# Antibody mutations at the interface with a Streptomyces STAS domain-containing protein

The target is a STAS domain-containing protein from Streptomyces.

Target sequence: MPPLYTDALLRIWHTADPPGLRLAGQVDMTNQSALMHHLLAVDAPPDDITLDLTEVTFFSFASLHALAAFAQALGPVQRLILHTRTPVIADMLLACGWNRPELPLTLLEEIPDD

Starting antibody Fv, numbered sequentially along each chain: VH: EVQLVESGGGLVQPGRSLTLSCGASGFTFSQYFMHWVRQAPGKGLEWVSGIFQRGYYKGYADSVKGRFIISRDNAKNSLYLHMRSLTAEDTALYYCAKIEFSFDSADFKIDYWGQGTLVTVSS VL: QSVLTQPPSVSAAPGQKVAISCSGSTSNIGLFGVSWYQQFPGTAPKLLLYDNNKRPSGIPDRFSGSKSGTSATLGITGLQTGDEAVYFCSTLDDSTNVLLFGGGTKLTVL

Structure prediction before any mutation:
Amino acid sequence: MPPLYTDALLRIWHTADPPGLRLAGQVDMTNQSALMHHLLAVDAPPDDITLDLTEVTFFSFASLHALAAFAQALGPVQRLILHTRTPVIADMLLACGWNRPELPLTLLEEIPDD
Amino acid sequence: EVQLVESGGGLVQPGRSLTLSCGASGFTFSQYFMHWVRQAPGKGLEWVSGIFQRGYYKGYADSVKGRFIISRDNAKNSLYLHMRSLTAEDTALYYCAKIEFSFDSADFKIDYWGQGTLVTVSS
Amino acid sequence: QSVLTQPPSVSAAPGQKVAISCSGSTSNIGLFGVSWYQQFPGTAPKLLLYDNNKRPSGIPDRFSGSKSGTSATLGITGLQTGDEAVYFCSTLDDSTNVLLFGGGTKLTVL
Repeated sequence: MPPLYTDALLRIWHTADPPGLRLAGQVDMTNQSALMHHLLAVDAPPDDITLDLTEVTFFSFASLHALAAFAQALGPVQRLILHTRTPVIADMLLACGWNRPELPLTLLEEIPDD
Repeated sequence: EVQLVESGGGLVQPGRSLTLSCGASGFTFSQYFMHWVRQAPGKGLEWVSGIFQRGYYKGYADSVKGRFIISRDNAKNSLYLHMRSLTAEDTALYYCAKIEFSFDSADFKIDYWGQGTLVTVSS
Repeated sequence: QSVLTQPPSVSAAPGQKVAISCSGSTSNIGLFGVSWYQQFPGTAPKLLLYDNNKRPSGIPDRFSGSKSGTSATLGITGLQTGDEAVYFCSTLDDSTNVLLFGGGTKLTVL
């Protein structure tokens, strides 16, 4: 399927099962508004929203903060699930305290064996 | 009481290598990301490198990228900076810094600094 | 790499006030909170302000901060000779995730 969004740094696809988005490339201030626009358009309730970050090579702190704010605005039965294959995104979330249990944000971390 | 004690500085010739260490105490080291910040004699502060809690996210200033490697050993409460291909421009007092992120403003603050360890690169 | 710009020096008499500016861009000061550090000769820097205007415990309220657009300001009132130091601003840069420092401003109290 063609991407919903493409720029020099980032491509975004719709995902249906689970509902959400798949991202490839780099997320920063130049494409943050596009990401949030497509994320808000995901038709998921009452299901969780999954953001597949496994092909993301850079994520700015301001863009991660925007995702946390989005998650905080979700209803009481809905969570934002971040799926990553590298531990870098997990480290960034931990450093910024975005793994707090009161945030409806879940990290699904696919870390390779050593 | 939070303490950060740097060591491993000294006089080295250009092109050589040096490893700096920082011993941490008075806080749960593994819960905080750490930075190295340097200050050339009579100059301002320059961020050198940062490493997050689990050691996977690492950042480097352009001036040191490819030459310096930051690492940590959470079991030993220790932060390291492995410096290779040193030049006169690397001469500075190197500070170990404990960092805290403020979620509300997305800001990094350095709440504790060590005393620094001096690296002098001279032929 | 992005640069935060500060005046190299400012001065004022005891009891007076000063403002120390820090100019950045939309990718740093425009997006993130600003911290300020105080450094006396021969010592490590010390956190003075964070999140633009918040004071850690032990910092008197005559130290204040503000931010407008891509510029931040440290204000010091009731100047004392003990305030003579170098003051650095700092913030994150979104395009690189690098921590930036300004060049520092030397405050002289005459």

All structures and binding effects described here are computed, not measured.

## CDR-H2 and its partner loops

Trial 1 combines heavy-chain F52->Y, Q53->K and F108->R, and predicted affinity is lower than that of the starting design. Y52 keeps target D91 and A95 but loses F61 and M92. K53 gives up target L94 and A95, and R108 leaves target F61. Charged side chains may suit these nonpolar surfaces poorly.

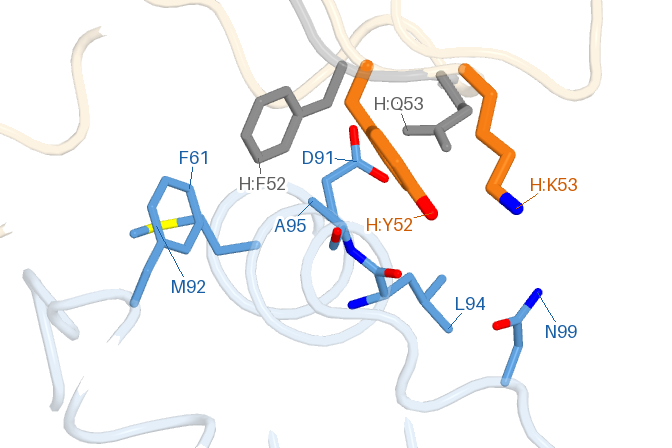
Heavy-chain F52->Y and Q53->K near target F61, D91, M92, L94 and A95, with old side chains gray, new ones orange and target residues blue. Throughout, dashed lines are the polar contacts of just the one model drawn; only those that persist from model to model count as bonds in the text.

Trial 2 pairs heavy-chain Y57->V with light-chain D94->Y and scores far below the starting design, still the current lead. Y57 originally lies against target F61, V88, D91 and M92, while D94 hydrogen-bonds to target S60 and the backbone of M29 and A62. The mutant cannot be placed reliably on the target, so its contacts offer no explanation.

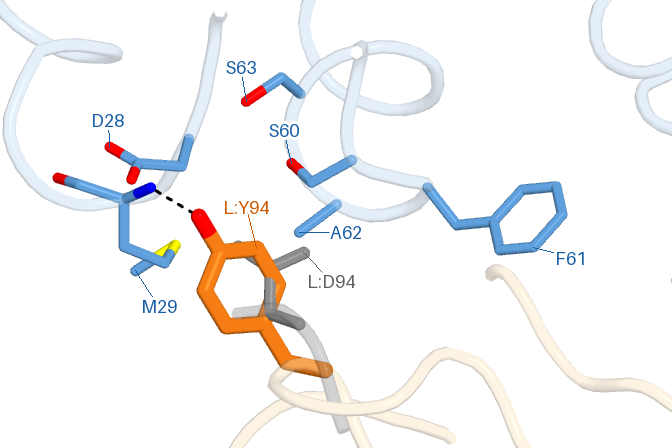
Light-chain D94->Y with target D28, M29, S60 and A62.

In trial 3, heavy-chain Y56->I with light-chain D94->Q is predicted to be harmful. I56 preserves the tyrosine's contacts with target P87, V88 and D91. Q94 touches target M29 and S60 but lacks the aspartate's hydrogen bonds, and light-chain N97 loses its bond to target F59. The light-chain mutation therefore seems the likelier cause.

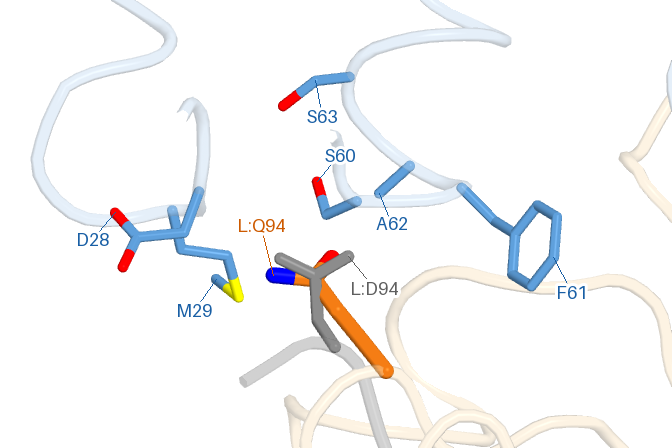
Light-chain D94->Q with target M29, S60 and A62.

Trial 4 introduces heavy-chain Q53->E and R54->Y with light-chain N97->F, and is expected to reduce affinity greatly. E53 loses target L94. Y54 still touches L94 but cannot replace the arginine's salt bridges to target D91 and E109. F97 rests on target F61 without the asparagine's hydrogen bonds to the F59 and F61 backbone. Aromatic packing appears to be a poor substitute for these polar interactions.

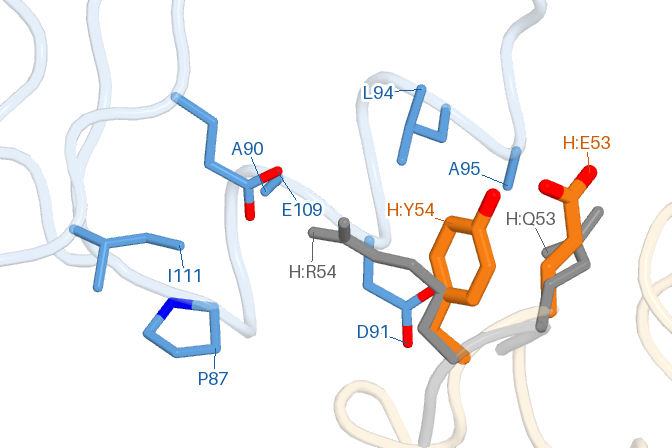
Heavy-chain R54->Y and Q53->E with target D91, L94, A95 and E109.

Trial 5, heavy-chain F52->Y with Q53->P, is predicted to be helpful and becomes the current lead. P53 adds target D91 to the glutamine's contacts with L94 and A95. Y52 loses target A95 but retains F61, D91 and M92. Because Y52 also appears in trial 1, its effect may depend on its neighbors, with proline perhaps holding the loop in a favorable shape.

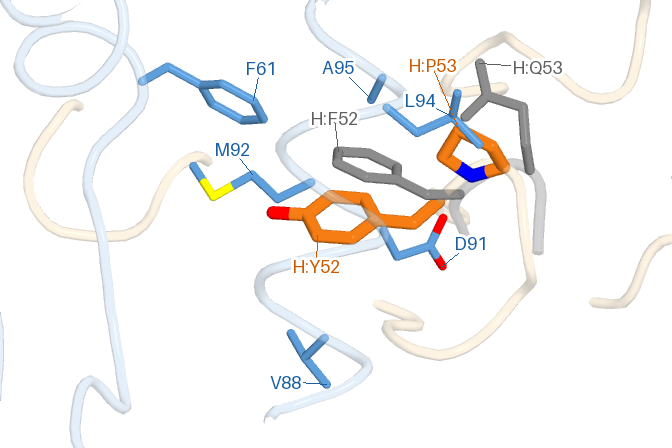
Heavy-chain F52->Y and Q53->P with target F61, D91, M92, L94 and A95.

## CDR-H3 and the surrounding surface

Trial 6 makes heavy-chain F103->L and light-chain F32->Y; predicted affinity is higher, and both are carried forward. F103 contacts target A68, Q72, W98 and L103 and hydrogen-bonds through its backbone to H65, whereas the smaller leucine only grazes target C96, W98 and R100. Y32 keeps the ring contacts with target F61 and A62 and adds hydrogen bonds to their backbone. Those bonds may explain the gain, although neither mutation is tested alone.

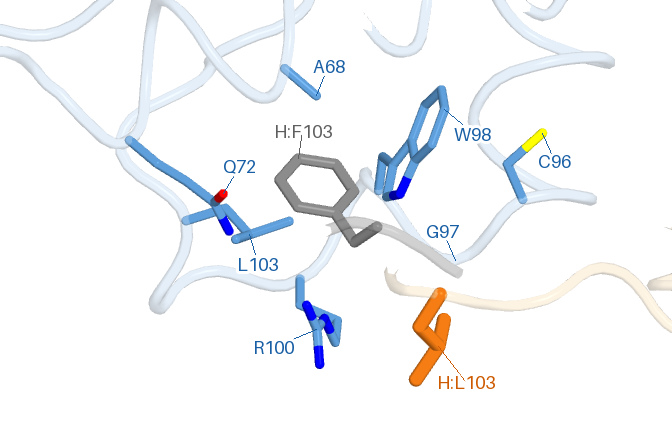
Heavy-chain F103->L with target A68, Q72, C96, W98 and R100.

In trial 7, heavy-chain K58->I and A106->L with light-chain D93->E are expected to enhance affinity, and all three enter the current lead. Where alanine touches only target H65, L106 also reaches A62, and heavy-chain L103 settles against target H65 and C96. The other two mutated positions make no lasting target contact before or after. Fuller packing along the target's H65 helix is a plausible reason for the gain.

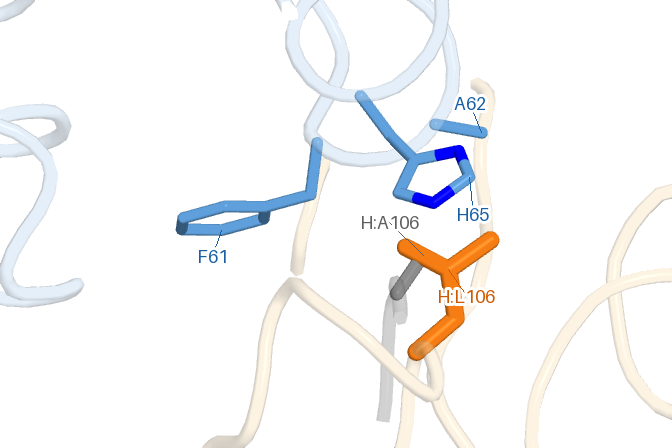
Heavy-chain A106->L with target F61, A62 and H65.

Trial 8 combines heavy-chain E100->K with light-chain G33->A and V98->R, and is predicted to be harmless but no improvement, so it is not kept. None of these positions consistently touches the target in either design, which may be why even a charge reversal is tolerated.

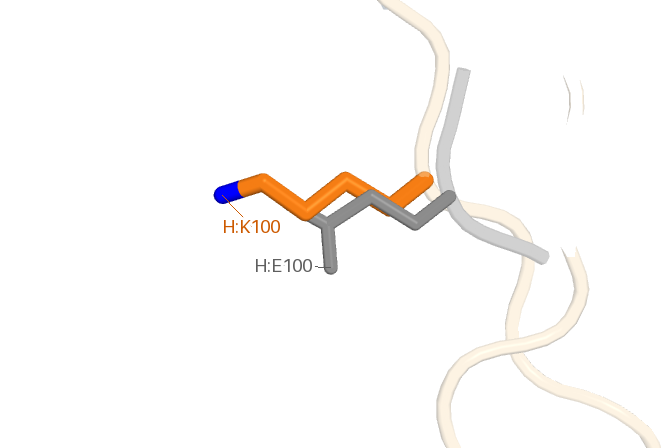
Heavy-chain E100->K, with no target residue near enough to be drawn.

## CDR-H1 and nearby positions

Trial 9 introduces heavy-chain F33->W, P53->F and F101->W and scores about level with the current lead, which is retained. W33 spans target F61 and A95 as phenylalanine does, and F53 reaches target L94 as well as A95. W101 trades target F61 and C96 for contact with A95 and a hydrogen bond to its backbone. The area seems to accommodate larger rings without net benefit.

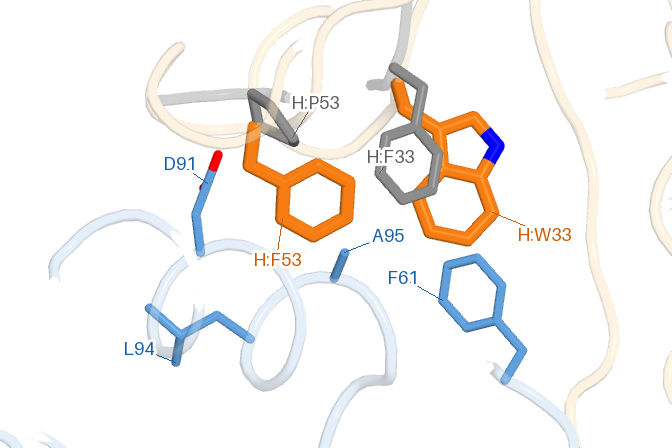
Heavy-chain P53->F and F33->W with target F61, D91, L94 and A95.

With heavy-chain F33->L and light-chain S95->I in trial 10, predicted affinity is essentially unchanged, and neither is kept. L33 loses the ring's contacts with target F61 and A95, while I95 rests against target D28, which serine only brushes. Heavy-chain R54 loses its salt bridge to target D91, but heavy-chain G55 and Y56 gain backbone hydrogen bonds to that residue. These gains and losses may cancel.

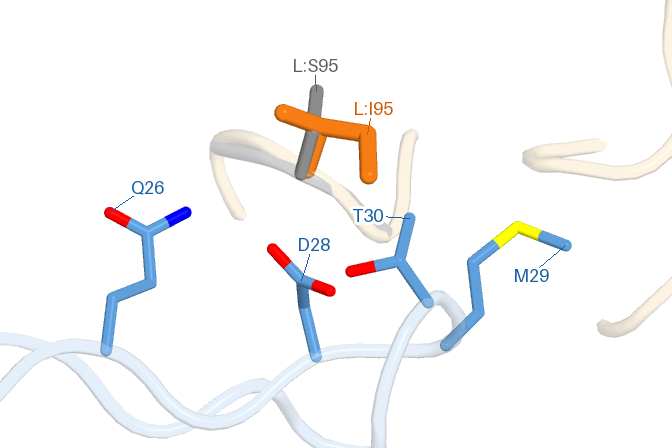
Light-chain S95->I with target Q26, D28, M29 and T30.

## Light-chain loops, CDR-H2 and CDR-H3

Trial 11, light-chain Y32->L with N97->F, is predicted to be very harmful. L32 only skims target F61, giving up the tyrosine's packing and hydrogen bond at A62. F97 again touches target F61 but loses F58 and the bonds to the F59 and F61 backbone. Light-chain D94 also releases target M29, suggesting a wider loosening of the light chain.

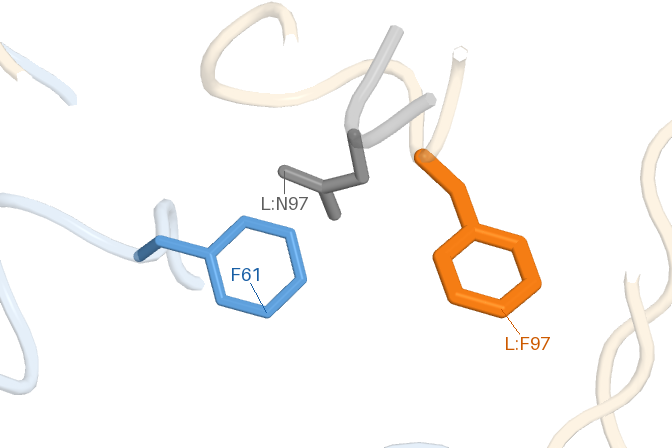
Light-chain N97->F with target F61, the old binder superimposed on the new pose.

Trial 12 joins heavy-chain R54->Y to light-chain Y32->Q and T96->L, and predicted affinity is much lower. As in trial 4, Y54 keeps target L94 and its own backbone bond to target D91 but forfeits the salt bridges. Q32 makes only glancing contact with target F61 and A62, and L96 remains, like threonine, at the fringe of target F58. Removing the positive charge beside the target's acidic residues probably contributes, though the light-chain losses may too.

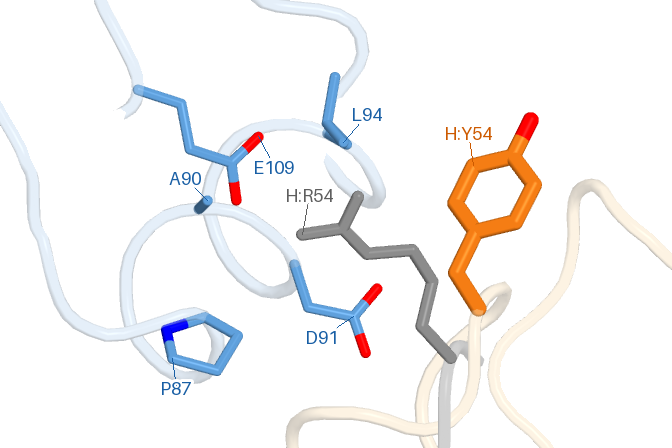
Heavy-chain R54->Y with target P87, D91, L94 and E109.

In trial 13, heavy-chain D104->S with light-chain N97->V scores far below the current lead. S104 exchanges a salt bridge with target R100 for a hydrogen bond from its backbone to target H65. V97 keeps none of the asparagine's contacts with target F58, F59 and F61. Together with trials 4 and 11, this points to the importance of the asparagine's amide, although the lost salt bridge may also matter.

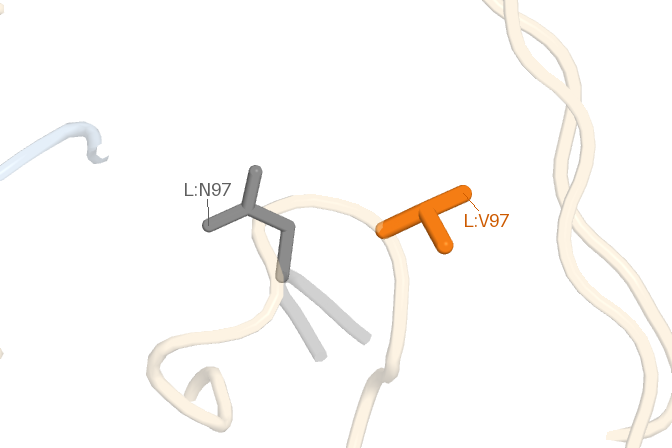
Light-chain N97->V, with the old binder superimposed on the new pose and no target residue near enough to be drawn.

Trial 14 pairs heavy-chain L103->F with light-chain Y32->I and is expected to leave affinity about the same, so the current lead stays. F103 keeps target W98 but shifts from F61, H65 and C96 toward G97 and R100, and its backbone hydrogen-bonds to W98. I32 loses the tyrosine's hold on target F61 and A62. Y32 thus appears dispensable in this setting, hinting that its loss alone may not explain trials 11 and 12.

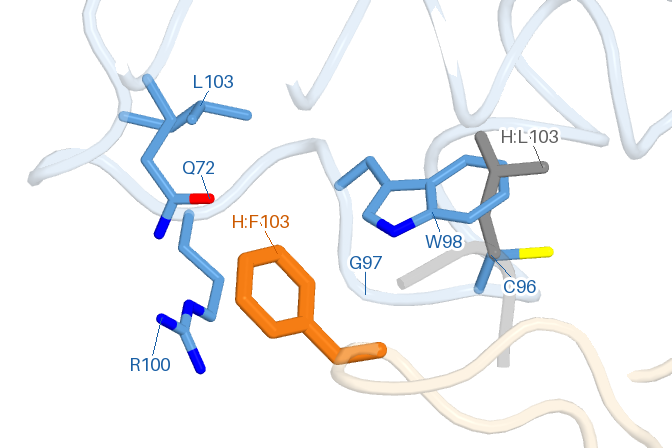
Heavy-chain L103->F with target C96, G97, W98 and R100, the old binder superimposed on the new pose.

Trial 15, heavy-chain P53->A with L106->P, is predicted to be harmless, with no gain, and is not adopted. A53 moves from target A95 to D91, to which its backbone hydrogen-bonds. P106 preserves the leucine's contacts with target A62 and H65, although heavy-chain L103 loses target H65 and C96. Both positions seem to accept compact nonpolar side chains.

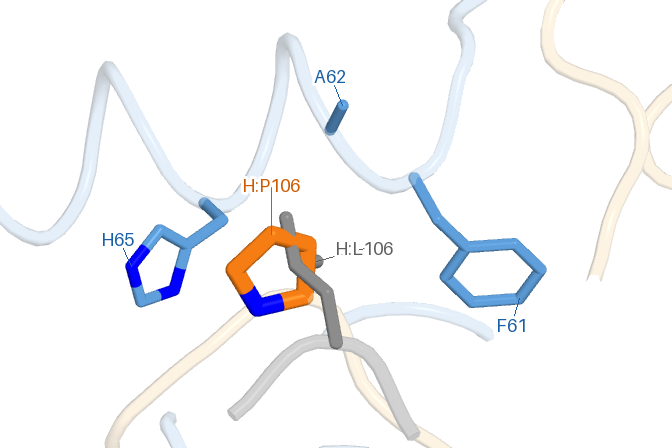
Heavy-chain L106->P with target F61, A62 and H65.

## The whole interface

The best design overall comes from trial 7, and its predicted affinity is far higher than that of the starting design. It carries heavy-chain F52->Y, Q53->P, K58->I, F103->L and A106->L, with light-chain F32->Y and D93->E. Its interface is modelled with confidence.

Final sequence: VH: EVQLVESGGGLVQPGRSLTLSCGASGFTFSQYFMHWVRQAPGKGLEWVSGIYPRGYYIGYADSVKGRFIISRDNAKNSLYLHMRSLTAEDTALYYCAKIEFSLDSLDFKIDYWGQGTLVTVSS VL: QSVLTQPPSVSAAPGQKVAISCSGSTSNIGLYGVSWYQQFPGTAPKLLLYDNNKRPSGIPDRFSGSKSGTSATLGITGLQTGDEAVYFCSTLEDSTNVLLFGGGTKLTVL

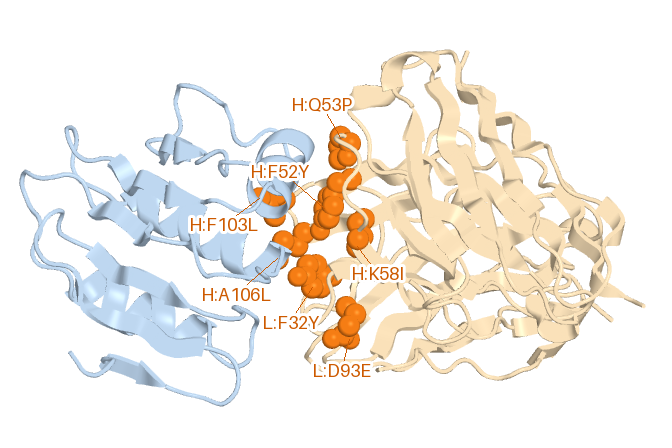
The final complex, with the target pale blue, the binder pale orange and side chains that differ from the start as orange spheres.

The predictions favor nonpolar packing combined with specific polar contacts, although every trial changes several residues, so individual roles remain inferences. The clearest preferences are for asparagine at light-chain 97, bonding to the backbone of target F59 and F61, and arginine at heavy-chain 54, pairing with target D91 and E109. Aspartate is favored at light-chain 94, where it bonds to target M29 and S60 despite the like charge of nearby D28.

For packing, the predictions favor covering target F61, A62, H65 and C96 with aromatic or aliphatic side chains, here heavy-chain F101, L103 and L106 and light-chain Y32 and L92. Heavy-chain Y52, P53 and Y56 cover the target helix from P87 to A95. Heavy-chain positions 33, 53, 101, 103 and 106 tolerate other nonpolar residues in the combinations tried.

The predictions disfavor positive charges introduced together at heavy-chain 53 and 108, larger side chains at light-chain 94 and, most consistently, trading the polar groups of heavy-chain R54 or light-chain N97 for aromatic or aliphatic ones.